Mutational analysis of a minibinder against a bacterial enoyl-CoA hydratase

The target was a bacterial enoyl-CoA hydratase.

Target sequence: MIRKKFEDIQIREKVSFGKTITEADVFAFAGITADFNPIHVNAEFAQKSFFGKRVAHGMLTASLINQTLTNIGGLGTIHLTQTVKFLAPVFIGDTVTVVSEVAGKDPAKNRMTVKSSVTNQEGKAVLEGEALIMMPK

Starting binder sequence: SLFMRTEAGTEAYILGLRRAMAYLEAESKRRPEYAPSNQKSLRRLAPVLRMAERRLARIRAAQ

In silico complex, binder last:
């Protein structure tokens, strides 16, 4: 496995990652995080909710950004800050695609800003965010 | 599957599923109105858990 060099990473470099969100994924995430809000895990409750069916945890979708950040910064990359805006629901069975782009570099601190967008299988924006990451020295 | 490429990833996925299934069993007792939905979820999750457990065994055997 290879660490990356800070100087080799280019502004506007992009990484993408696609994933279908399954029922098992939502339940595994609930089990790890202890977030059992019934809008995620109870079909009868969700049927009566605003969304009409179970929705994936917004933070499950947001967590997929992290995979792209590691691909950008390489092994040992540290996630310092993350902003997230939830734009639309992600349902069980949806396929989401994360696109992350290097927006800025700070060589004095070995840090980068990375902008991310997440779309569903219909091209609808479901989430956006910005990360500050730091590469190991 | 993407989640179960490594031993550690497979272990984490199994742990999450087991915790969720235990929660659903306990919740069905606390809130009987949720039991029908929880039982459907448990039936669908059980084969996924078994598959993940078999995959973990294969990964460990190959090391």

All structures and binding outcomes described here were predicted by computation, and none was measured experimentally.

The first mutant carried G16→L in helix 1 of the binder, where the glycine only grazed target residues F27, A28, G31 and I32. With this mutation built in, the binder was predicted to be a looser partner than the starting design, which remained the running best. No reliable bound arrangement emerged. The helix probably lay too close to the target here to admit a leucine.

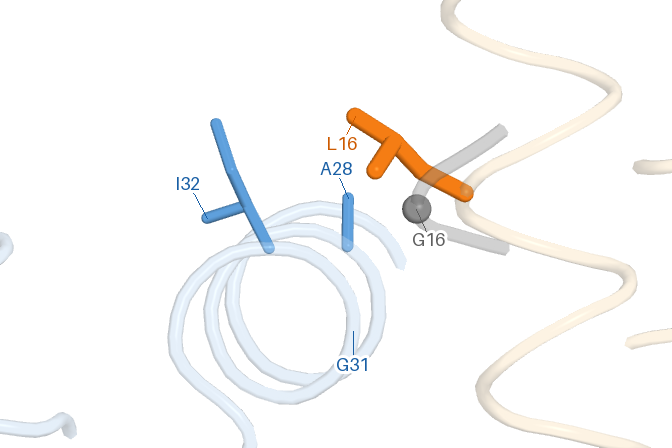
G16→L near target A28, G31 and I32, with the old side chain in gray, the new one in orange and target residues in blue. These views use one predicted model apiece and draw its polar contacts as dashes; a bond that most other predictions lack is treated as absent in the text.

The second mutant combined Y23→F in helix 1 with S37→W in helix 2. Y23 had rested against target F36, while S37 had hydrogen-bonded to target N42 and the A43 backbone and touched E44. The predicted effect on affinity was detrimental, and the complex could not be modelled with confidence. Replacing a small polar residue with tryptophan may have broken those bonds, but the mutations were not tested separately.

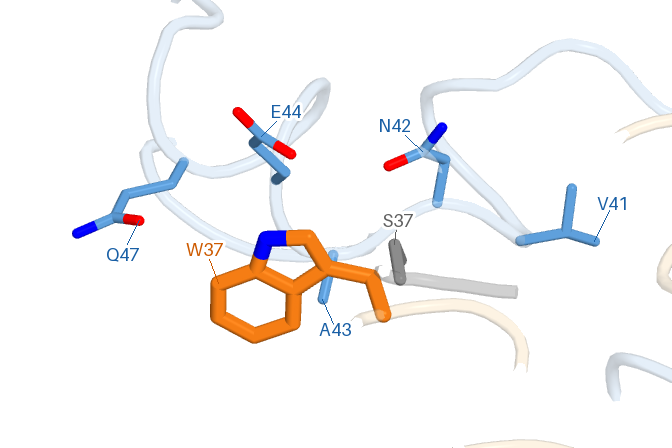
S37→W with target V41, N42, A43, E44 and Q47.

V48→A shortened a helix 2 side chain that lay against target A24. This mutant was predicted to bind about as well as the running best and was not retained. The alanine only brushed A24, which suggested that the fuller contact contributed little.

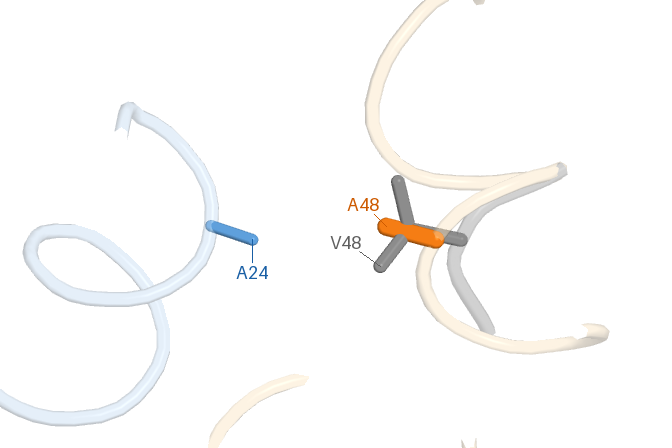
V48→A beside target A24.

A20→L enlarged a helix 1 residue that sat against target F27 and F36. Relative to the running best, it seemed to strongly disfavor complex formation in the models. No dependable placement of the binder was found. The space beside the two aromatic rings probably had room for a methyl group and little more.

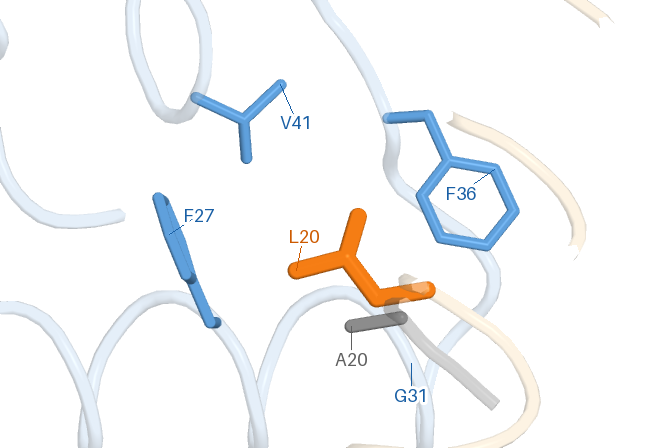
A20→L with target F27, G31, F36 and V41.

A12→S added a hydroxyl in helix 1, where the alanine made marginal contact with target I32. The binder bearing it outperformed the running best in the predictions and took its place. S12 stayed just as peripheral to I32, while binder F3 gained a contact with target L64. A subtle shift in the binder's seating was possible, but the local contacts did not explain the gain.

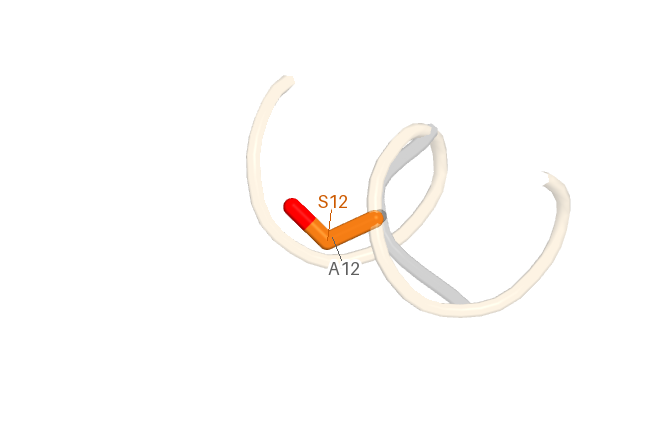
A12→S in helix 1 of the binder.

L2→V altered the binder's N-terminal loop, where the leucine leaned on target F17. Against the running best, this variant won on predicted affinity and was carried forward. V2 kept the F17 contact and also reached target K19. The shorter, branched side chain may have let the loop settle closer to that target strand.

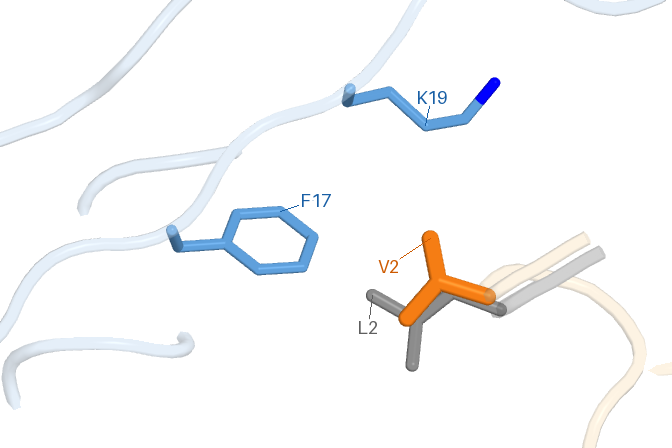
L2→V with target F17 and K19.

V48→A was then made in the binder containing V2 and S12, trimming the valine that met target A24. With the alanine in place, the binder was expected to be an essentially unchanged partner, and V48 was kept. Contact with A24 again became slight, supporting the view that this edge of the interface did not depend on valine's bulk.

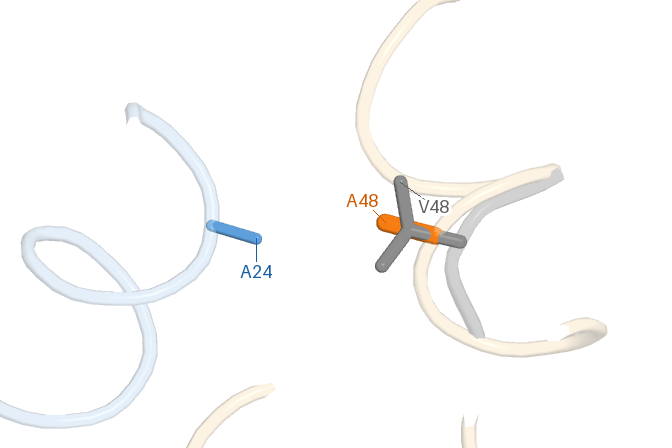
V48→A in helix 2, next to target A24.

The next mutant paired A20→E with R44→H. A20 had contacted target F27 and F36, and R44 in helix 2 had lain along target E23 and formed a salt bridge with it, close to the like-charged target R54. The computed effect on affinity was severely detrimental, and no trustworthy bound structure resulted. Burying a carboxylate against aromatic rings and giving up the salt bridge were both plausible costs, although their shares could not be separated.

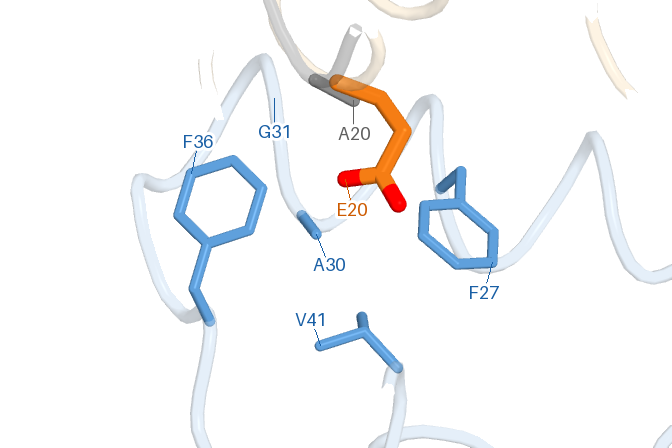
A20→E, overlaid on the earlier design's pose, with target F27, A30, G31, F36 and V41.

R19→E reversed the charge of a helix 1 residue that lay over target G31. This binder was predicted to hold the target more loosely than the running best did. E19 still touched G31, but binder R44 lost its packing against target E23. Since the local contact survived, the penalty may have been electrostatic.

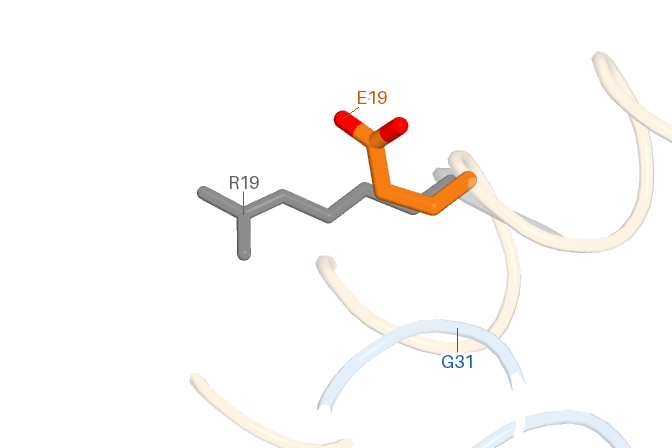
R19→E beside target G31.

S12→I and R44→K were introduced together. S12 had only skimmed target I32, whereas R44 supplied the salt bridge to target E23. Relative to the running best, the pair was predicted to greatly disfavor complex formation. I12 made fuller contact with I32 and binder S41 gained a hydrogen bond to E23, but K44 scarcely reached E23. Lysine may have been too short to replace arginine, though the isoleucine could also have been responsible.

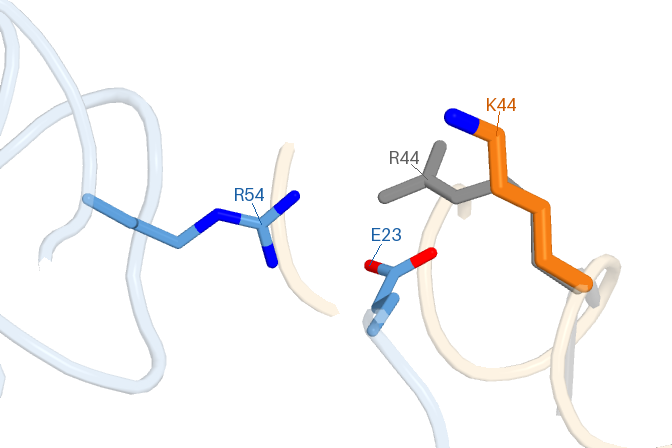
R44→K with target E23 and R54.

Y23→M replaced the helix 1 ring that rested on target F36 with a flexible chain. The binder bearing it underperformed the running best in the predictions. M23 still met F36, and binder S41 traded contact with target F27 for a hydrogen bond to target E23. Binder A20 and R44 lost their packing on target F36 and E23, respectively. A flat, rigid ring probably supported this region better.

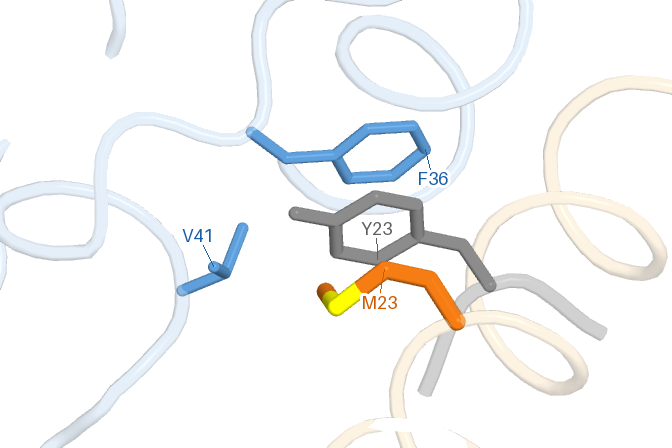
Y23→M with target F36 and V41.

L17→I moved the branch point of a helix 1 side chain that covered target A24 and A28. Against the running best, the variant lost on predicted affinity. I17 kept both contacts and added target F27, while binder R44 no longer packed against target E23. Branching next to the backbone, which suits helices less well, may have outweighed the added contact.

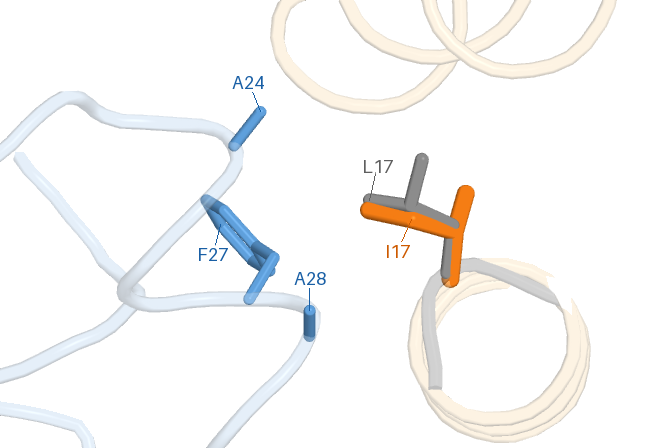
L17→I with target A24, F27 and A28.

S12→A restored the starting residue at a site in faint contact with target I32. With this reversion, the binder was predicted to become a looser partner. The alanine touched I32 just as lightly, so the contacts offered no explanation, but the result agreed with the earlier preference for serine.

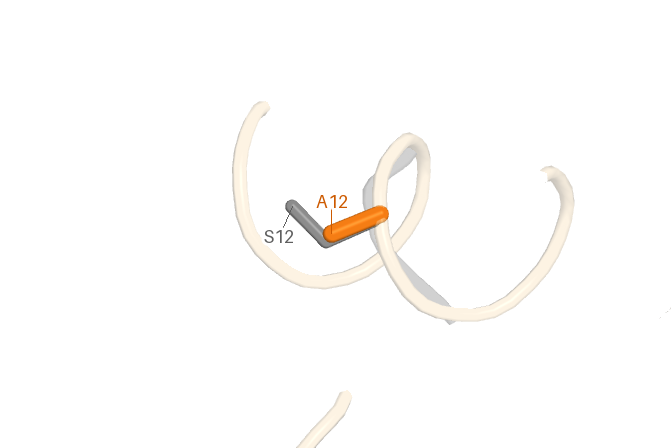
S12→A in the binder's first helix.

L45→M changed a helix 2 residue seated on target A24 and F27. The expected effect on affinity was detrimental. M45 retained both contacts and extended to target E23, and binder Y34 picked up contact with target F45. The flexible methionine may have cost more to immobilize than leucine, despite its wider reach.

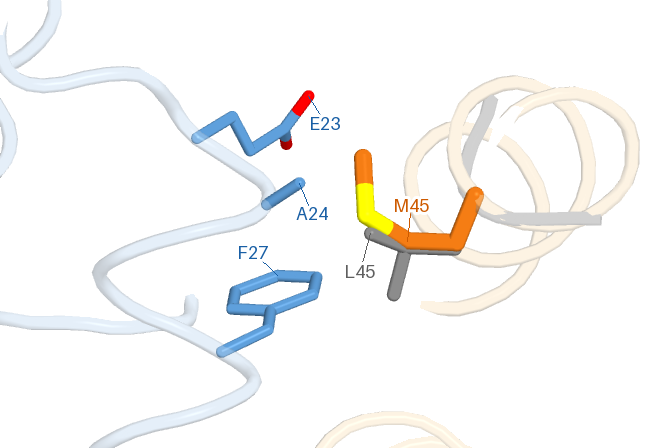
L45→M with target E23, A24 and F27.

L15→R and L24→I were combined in helix 1. L15 had no persistent contact with the target, and L24 lay against target F27. This mutant was predicted to bind far more tightly and became the running best. R15 likewise made no lasting contact, and I24 stayed on F27. Binder L17 gained contact with target F27, and binder Y34 gained contact with target F45 and a hydrogen bond from its own backbone to target N42. Binder A20 and R44 lost their packing on target F36 and E23, so those losses alone were unlikely to explain the earlier setbacks. Isoleucine may have reseated the helix, or arginine may have suited an exposed site, but neither could be credited alone.

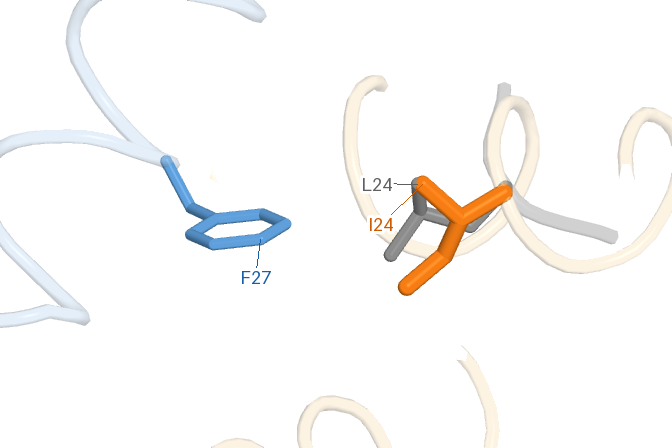
L24→I beside target F27.

G16→V placed a branched side chain at the helix 1 glycine that skirted target F27, A28, G31 and I32. Relative to the running best, it seemed to strongly disfavor the modelled complex. V16 pressed on target A28 and I32, and binder A20 regained target F36. However, binder V2 lost target F17 and K19, and binder F3 also lost K19. As with leucine, the added bulk probably hindered close approach, here prying the N-terminal loop away.

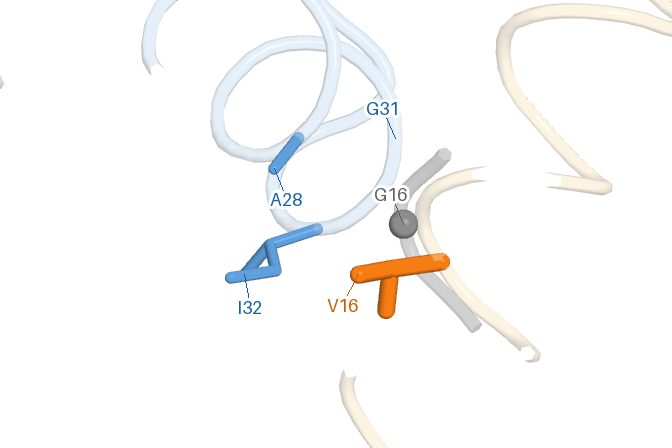
G16→V with target A28, G31 and I32.

Y13→H changed a helix 1 tyrosine that lay across target A24, D25 and A28 and hydrogen-bonded to both the side chain and backbone of D25. The binder bearing it was predicted to underperform the running best by a wide margin. H13 hardly reached those residues, and binder V2, L17 and V48 lost contact with target K19, F27 and A24, respectively. Histidine was probably too short to reproduce the anchoring provided by tyrosine's ring and hydroxyl.

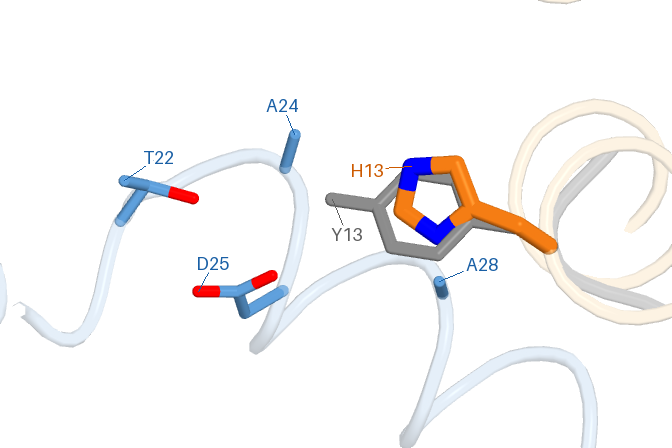
Y13→H with target T22, A24, D25 and A28.

The best design overall carried L2→V, A12→S, L15→R and L24→I. It was predicted to bind far better than the starting design, and its interface was modelled with confidence.

Final binder sequence: SVFMRTEAGTESYIRGLRRAMAYIEAESKRRPEYAPSNQKSLRRLAPVLRMAERRLARIRAAQ

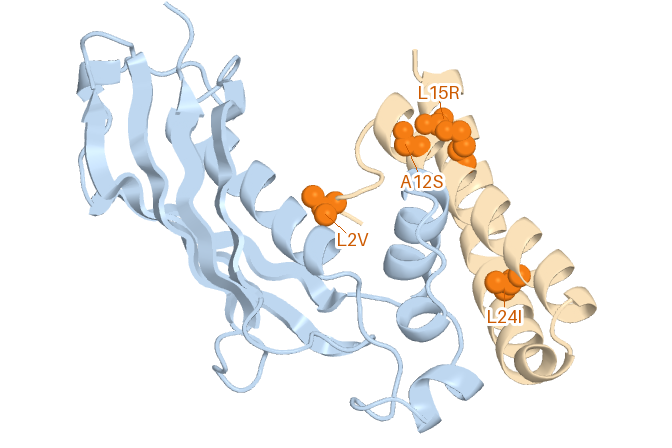
The final complex, with the target in pale blue, the binder in pale orange and the side chains that differ from the start as orange spheres.

Taken together, the predictions favored a binder that fitted closely over the largely nonpolar target surface formed by A24, F27, A28, G31 and F36. On the binder, this meant tyrosine at position 13 to hydrogen-bond with target D25, glycine at 16, alanine at 20, leucines at 17 and 45, and tyrosine at 23. They also favored valine at 2 against target F17 and K19, serine at 12, and R15 with I24 as a pair, while position 48 accepted either valine or alanine. Binder Y34 and S37 supplied polar contacts around target N42 and A43, and binder R44 a salt bridge to target E23, although none of these was tested alone. The predictions argued against bulk at 16 or 20, a shorter ring at 13, a negative charge at 19 and methionine at 23 or 45. Touching more of the target did not by itself improve predicted binding.